# Antibody variants against a DUF2778 domain-containing protein

The target is a DUF2778 domain-containing protein from Pseudomonadota.

Target sequence: MTWVYDVKKKTFELNGKYQFSALYAGAPGYKNDPEFECVVNKGPLPRGRYRITGIPFTHHHAGKFTLRLEPYKSNNMCGRSGFLIHGDSTRHPGEASNGCIIVGPKHRKAIWESNDKEVVVI

Starting antibody Fv, numbered sequentially along each chain: VH: QVQLVQSGAEVKKPGASVKVSCKASGYTFTHYAINWVRQAPRQGLEWMGMIFANNGLTRYAQKFKDRVTMTRDTSTSTVYMELSSLRSEDTAVYYCARGLSPEIPHALAYWGQGTLVTVSS VL: DIVMTQTPLSLSVTPGQPASISCRSSESLVNSDGITGLYWYLHKPGQPPQLLIYLVSNRASGVPDRFSGSGSGTDFTLKISRVEAEDVGVYYCMQRKDDTRTFGGGTKVEIK

In silico complex, binder last:
């Protein structure tokens, strides 16, 4: 089965059924609008197909239970890389994303425990 | 430097389809959406929809969603707009347009020359 | 769908005099990031539409400073401080709050 993340709606679906919402993707002024997907370090991650790779890890800046998103080669990434699913900043809420999907810890665990590693971003 | 060059005028009968092309040059084609806007005689501007060149995803105005199809060819930097089941009220000048920059993509700054489509019996 | 209403439908202006065009939206154009997606275009005879103003008040490159945009929420205004012969055409406001765009009905500006 494949997760579907809708950038505008901030929704995660599985088998066409709503599961939960992300907090945001993209930097302030660029959040949740796929028309910004090619704006480096500011727009949300480009739409396309991704795979969750490796296991959940603690990222130096992104924090605990971070999931790595690897784009399929067929995606047009606009020269962008390094996408993750991770938590919000405690010091600066709403400012944790340079394009990554910001999701609460309960929901990041749900994504991982589903064993569905495919994420389609629309 | 940025140019959008559209295909020539067309005359169609009711019930037919028309496919208008928009060839882009002078910028990185896959980094922008192309929008389509039309103007019927004695009418205002009407947004029809857009296509994202990087992945081919579309958004259509509700009015046109059942009759319009937008596609793109990244090898030729060309966008196509096809309108089916034509009626006389589809007689209009059709424009393609691109946003100002990746940072200001919603401001339609660059426009094609327009394509007159005439639907008559 | 957000409806955009322009007034007046037409203006006949003596050269050198000011002109003011109103645009009203059926709902607030402020998005969740506080950005107001309101744009102004000029459609001159025989030419494609031309972007004049983006994001309420920013003049596009090459647009004279006699053009100014203002407004907030649902009410917006385009002003021309001194109308010149080259300003003849139809002016349109456009909204982009979400993923679609809606134009106003247009305001025709003529020289008297």
């Amino acid at each position: 089965m494949t997760w579907v993340y809708d950038v505008k709606k901030k929704t995660f679906e599985l088998n066409g059924k709503y599961q939960f919402s992300a907090l945001y993707a993209g930097a302030p002024g660029y959040k949740n609008d796929p028309e910004f997907e090619c704006v480096v370090n500011k727009g949300p991650l480009p739409r396309g197909r991704y795979r969750i790779t490796g296991i959940p890890f603690t990222h130096h800046h992104a924090g605990k239970f971070t999931l790595r998103l690897e784009p399929y080669k067929s995606n047009n990434m606009c020269g962008r890389s390094g996408f993750l699913i991770h938590g919000d900043s405690t010091r600066h809420p709403g400012e944790a994303s340079n394009g990554c999907i910001i999701v609460g810890p309960k929901h990041r665990k749900a994504i991982w425990e589903s064993n569905d590693k495919e994420v389609v971003v629309i | 430097q940025v140019q959008l060059v559209q295909s020539g005028a067309e005359v169609k009968k009711p019930g037919a389809s028309v496919k208008v092309s928009c060839k882009a040059s002078g910028y990185t084609f896959t980094h922008y959406a192309i929008n389509w806007v039309r103007q019927a005689p004695r009418q205002g501007l009407e947004w029809m929809g857009m296509i994202f060149a990087n992945n081919g995803l579309t958004r259509y105005a509700q009015k046109f969603k059942d009759r319009v199809t937008m596609t793109r060819d990244t090898s030729t930097s060309t966008v196509y707009m096809e309108l089916s089941s034509l009626r006389s009220e589809d007689t209009a000048v059709y424009y393609c347009a691109r946003g100002l920059s990746p940072e200001i993509p919603h401001a339609l700054a660059y426009w094609g020359q327009g394509t007159l489509v005439t639907v008559s019996s | 769908d957000i409806v955009m209403t322009q007034t007046p439908l037409s203006l006949s202006v003596t050269p050198g005099q000011p002109a003011s065009i109103s645009c009203r939206s059926s709902e607030s154009l402020v998005n969740s990031d506080g950005i107001t997606g309101l744009y102004w275009y000029l459609h001159k005879p025989g030419q494609p539409p031309q972007l004049l103003i983006y994001l309420v008040s920013n003049r596009a490159s090459g647009v004279p400073d006699r053009f100014s945009g203002s407004g907030s929420g649902t009410d917006f205004t385009l002003k021309i401080s001194r109308v010149e012969a080259e300003d003849v055409g139809v002016y349109y406001c456009m909204q982009r709050k979400d993923d679609t765009r809606t134009f106003g009905g247009g305001t025709k500006v003529e020289i008297k």

All structures and binding outcomes here are computed predictions, not measurements.

## Heavy H31F + heavy N55R

How does heavy H31F + heavy N55R compare with the starting antibody, our first parent? It is predicted to fall far short.

In the parent, heavy H31 rests against target C38 and C78, while heavy N55 only grazes target E37 and R47. The variant cannot be placed reliably on the target. Bulkier side chains may crowd this patch, but we cannot tell which swap is responsible.

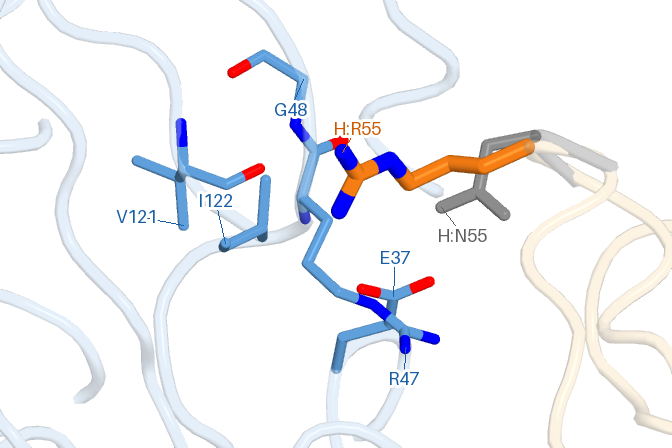
Heavy N55R is overlaid on the parent's pose near target E37 and R47, with the old side chain gray, the new one orange and target residues blue. The close-ups each come from a single predicted structure, whose polar contacts are dashed; a bond that most other predictions lack is treated as absent in the text.

## Heavy L57W + light R96T

Does heavy L57W + light R96T improve binding, or is it a liability? It is a predicted liability.

Heavy L57 lies against target R47, and light R96 forms salt bridges with target D33 and E35. No dependable pose emerges after the swaps. Threonine has neither the charge nor the reach for those bridges, a plausible cause, though the large tryptophan could also fit poorly.

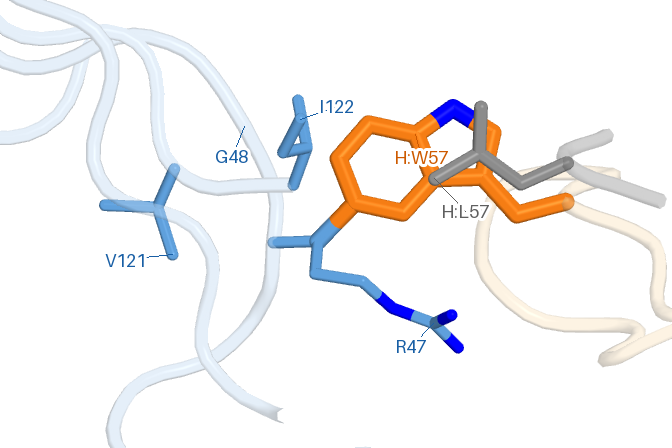
Heavy L57W is shown with target R47, G48, V121 and I122.

## Heavy L57I

Is the heavy L57I design worse at binding than the parent? No, it is predicted to be better, and it becomes the new parent.

Leucine and isoleucine both sit against target R47, so the contacts do not explain the gain. Isoleucine branches closer to the backbone, which may present the same hydrophobic bulk in a more suitable shape.

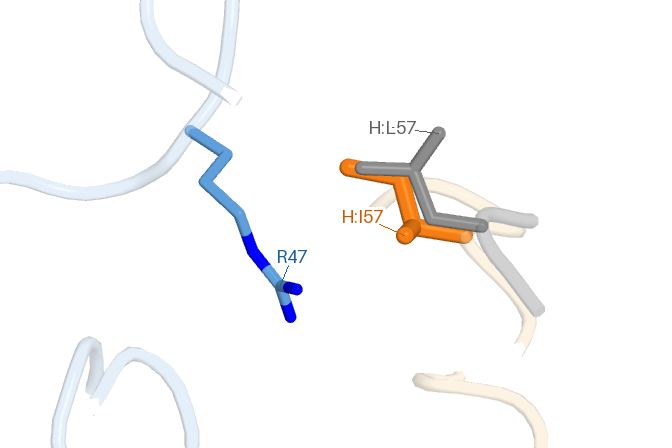
Heavy L57I is shown beside target R47.

## Heavy N54P + heavy H106Y

With heavy N54P + heavy H106Y, is binding increased, decreased or unchanged? Predicted binding is sharply decreased.

At heavy 54, proline stays against target N76 but loses asparagine's hydrogen bond to target E37. At heavy 106, tyrosine keeps the hydrogen bond to target D33 and the contact with E35, but loses F36. Each swap thus gives up a hold on the short target helix from P34 to E37, and either loss could matter.

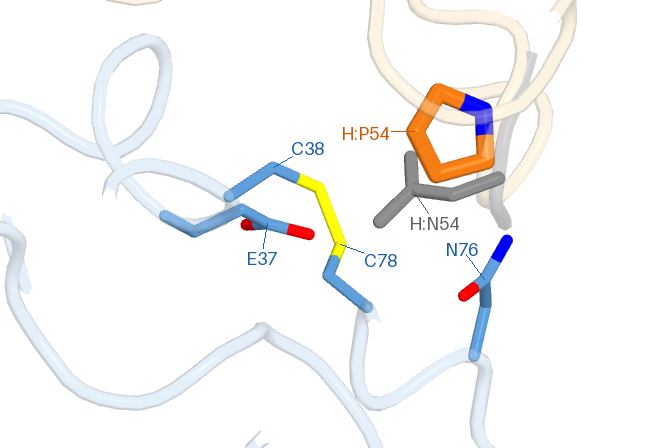
Heavy N54P is shown with target E37, C38, N76 and C78.

## Heavy F52Y + heavy I57L

How does heavy F52Y + heavy I57L fare against the parent? It is expected to bind less well.

Either ring at heavy 52 meets target E35 and R47, and heavy 57 stays against R47. Elsewhere, heavy E103 loses contact with target Y30. Returning to leucine undoes a favorable swap and could account for the decline, so we cannot conclude that tyrosine is harmful.

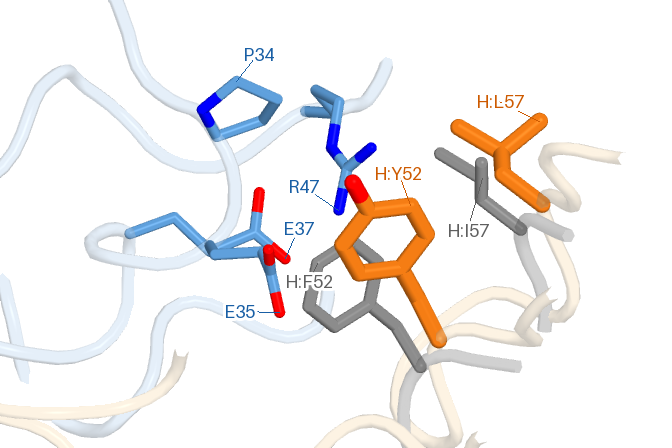
Heavy F52Y + heavy I57L is shown with target P34, E35, E37 and R47.

## Heavy P102I + light D33L

Does heavy P102I + light D33L help or hurt? Neither: predicted binding is about the same, and the parent stays.

Heavy P102 only brushes target E35, F36 and V39, whereas isoleucine settles against V39. Light D33 touches target G29 and K31 and hydrogen-bonds to their backbone; leucine keeps only the nonpolar contact with K31. Heavy E103 also leaves target Y30. A hydrophobic gain may offset a polar loss, or both swaps may matter little.

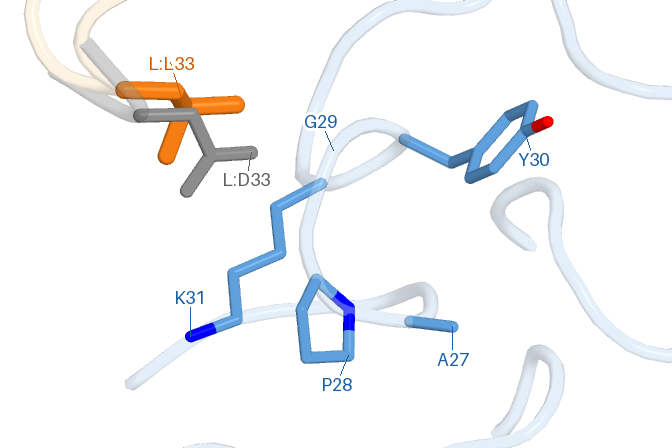
Light D33L is shown beside the target loop from A27 to K31.

## Light R101L

Does light R101L bind worse than the parent? Yes, far worse in the prediction.

Light R101, in CDR-L3, forms a salt bridge with target E35. With leucine there, no trustworthy bound structure is found. This swap stands alone, so the position clearly matters, probably because a hydrocarbon side chain cannot stabilize the glutamate's negative charge.

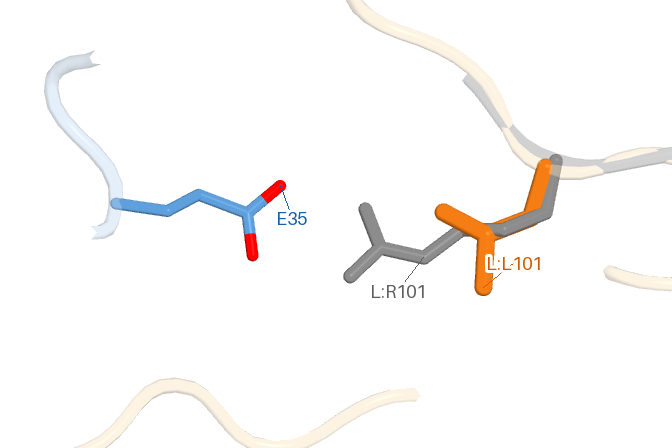
Light R101L is overlaid on the parent's pose beside target E35.

## Light R101K

Does light R101K raise binding, lower it or leave it unchanged? It greatly lowers predicted binding.

Lysine keeps the positive charge, yet the parent's salt bridge to target E35 gives way to a complex too uncertain to read. Charge alone is apparently insufficient. Arginine reaches farther, and its flat guanidinium group can donate hydrogen bonds to both carboxylate oxygens, a geometry this site may need.

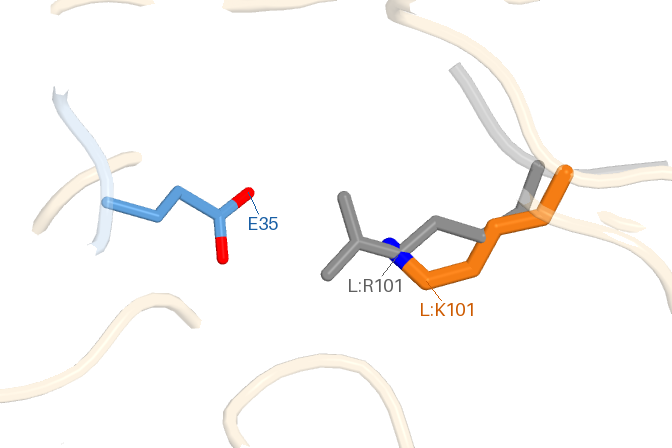
Light R101K is shown with target E35.

## Light D33E

How does light D33E measure up to the parent? It is predicted to outperform it, and the swap is carried forward.

Glutamate still touches target G29 and K31, keeping the backbone hydrogen bond to G29 while dropping the one to K31. Elsewhere, heavy T30 gains a hydrogen bond to target N76, and heavy E103 loses target Y30. The local contacts offer no clear reason for the improvement; perhaps the longer side chain holds this loop while letting the antibody settle more comfortably.

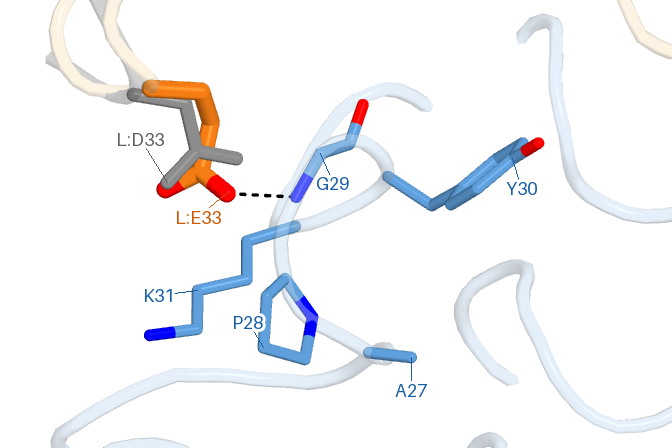
Light D33E is shown with target residues A27 through K31.

## Heavy F52N + heavy P105R

Is heavy F52N + heavy P105R an asset or a liability? It is computed to be a severe liability.

In this parent, heavy F52 leans on target E37, and heavy P105 fits against target E35 and F36. The variant has no convincing bound arrangement. Both swaps replace a nonpolar ring with a polar side chain, which may spoil the fit against the helix, but their effects cannot be separated.

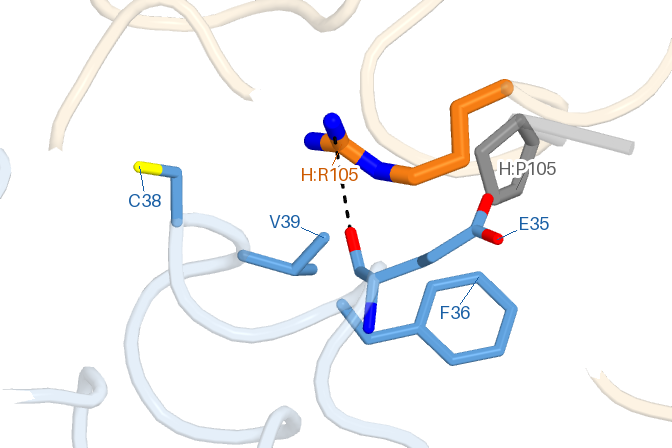
Heavy P105R is shown with target E35, F36, C38 and V39.

## Heavy F52W

Is heavy F52W a weaker binder than the parent? No, the two are comparable in the prediction, and phenylalanine stays.

Where phenylalanine contacts target E37, tryptophan lies against target E35 and R47. The position seems to have room for a larger aromatic ring without profiting from it.

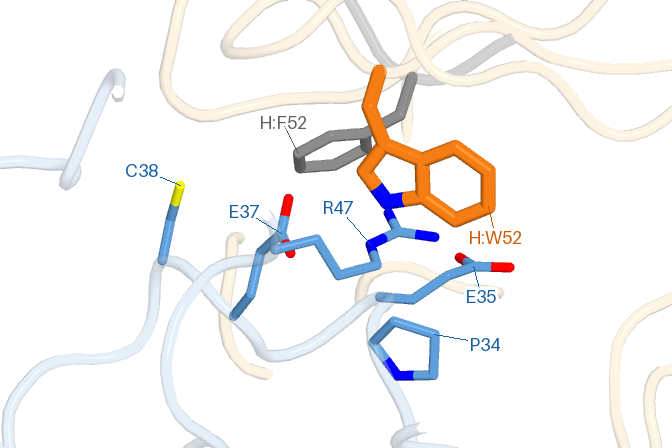
Heavy F52W is shown among target P34, E35, E37, C38 and R47.

## Heavy A33P + heavy P102L

Does binding go up, go down or hold steady with heavy A33P + heavy P102L? Predicted binding goes up, and both swaps pass into the parent.

Heavy 33 makes no consistent target contact as alanine or proline. Heavy 102 remains marginal, skimming target E35, F36 and V39 before and F36, C38 and V39 after. Meanwhile, heavy F52 gains a contact with target P34. Because proline restricts the backbone, adding one and removing another may reshape the loops, but neither swap can take the credit alone.

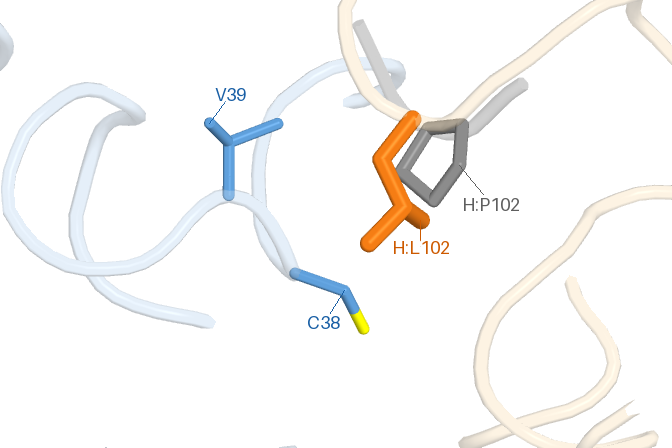
Heavy P102L is shown near target C38 and V39.

## Light I35V + light D98P

Where does light I35V + light D98P stand relative to the parent? It is predicted to underperform.

Light I35 touches target G29, a contact the shorter valine does not sustain. Light D98 grazes target K8 and D33, while proline grazes only K8. In addition, heavy R59 comes close to the similarly positive target R47, and heavy E103 loses target V39. Lost packing and charge repulsion could both contribute.

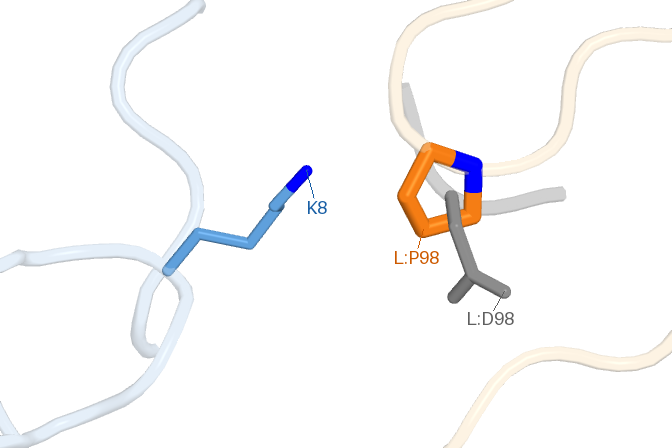
Light D98P is shown with target K8.

## Light R101G

Does light R101G strengthen binding or undermine it? It badly undermines predicted binding.

Glycine has no side chain to replace arginine's salt bridge with target E35, and the variant finds no reliable placement. Leucine, lysine and glycine differ widely yet fare alike, which suggests that the common cause is the loss of arginine's particular grip.

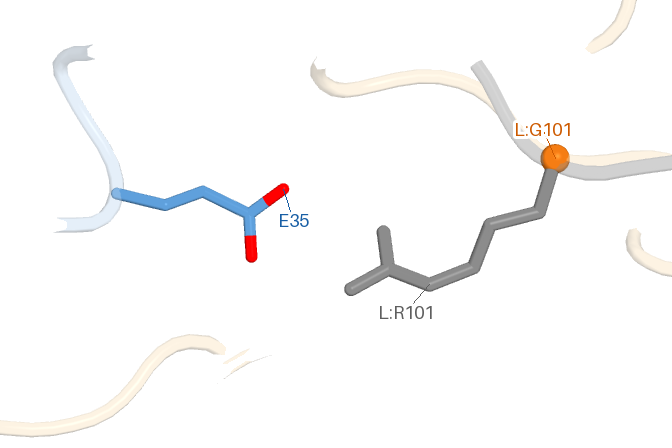
Light R101G is overlaid on the parent's pose next to target E35.

## Heavy M50K + light E33D

Is heavy M50K + light E33D worse at binding than the parent? Yes, it is predicted to be worse.

Heavy M50 rests against target E35; lysine keeps that contact and adds a salt bridge. At light 33, aspartate retains the backbone hydrogen bond to target G29 and the contacts with G29 and K31. Heavy E103 loses target V39. Why might an extra salt bridge not pay? Target E35 already has two arginine partners, so another positive charge may add little. However, the return to aspartate reverses an earlier gain and could explain the decline by itself.

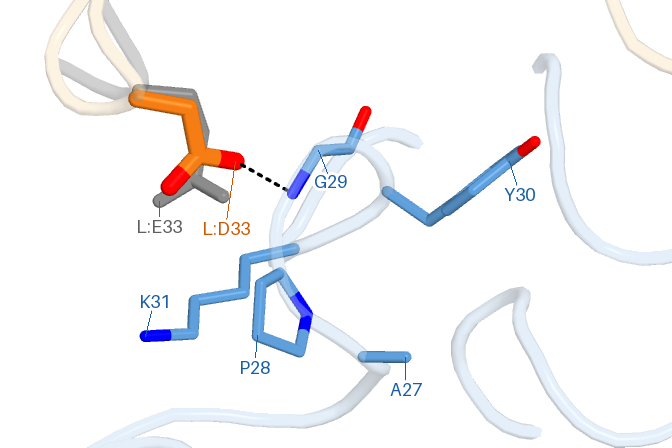
Light E33D is shown along the target loop from A27 to K31.

## Heavy A33P + heavy L57I + heavy P102L + light D33E

Which design ranks highest overall? The one carrying these four swaps, which is predicted to bind far better than the starting antibody and has a confidently modelled interface.

Its sequence: VH: QVQLVQSGAEVKKPGASVKVSCKASGYTFTHYPINWVRQAPRQGLEWMGMIFANNGITRYAQKFKDRVTMTRDTSTSTVYMELSSLRSEDTAVYYCARGLSLEIPHALAYWGQGTLVTVSS VL: DIVMTQTPLSLSVTPGQPASISCRSSESLVNSEGITGLYWYLHKPGQPPQLLIYLVSNRASGVPDRFSGSGSGTDFTLKISRVEAEDVGVYYCMQRKDDTRTFGGGTKVEIK

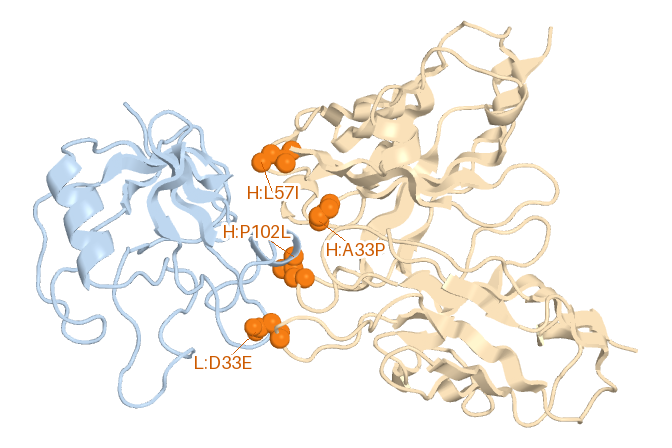
The whole complex is shown with the target pale blue, the antibody pale orange and the side chains that differ from the start as orange spheres.

## What does this target want from a binder?

The predictions favor arginines facing the acidic target residues D33 and E35. Light R101 pairs with E35 and has the clearest support from single swaps. Light R96 bridges both acids, and heavy H106 adds a hydrogen bond to target D33.

Around these charges, they favor nonpolar surfaces against the target helix, supplied by heavy M50, heavy P105 and an aromatic ring at heavy 52, where phenylalanine and tryptophan perform similarly. Heavy N54 and N55 offer amide hydrogen bonds to target E37, while heavy H31 covers target C38 and C78.

Small changes of shape matter too. The predictions prefer isoleucine to leucine at heavy 57, against target R47, and glutamate to aspartate at light 33, against target G29 and K31. Heavy P33 and L102 are favored as a pair despite little direct contact.

Above all, the predictions argue against replacing light R101, even with lysine. On the less direct evidence of paired swaps, they also discourage removing the charge at light 96, putting polar side chains at heavy 52 and 105, enlarging heavy 31 and 55 together, or giving up the helix contacts of heavy N54 and H106.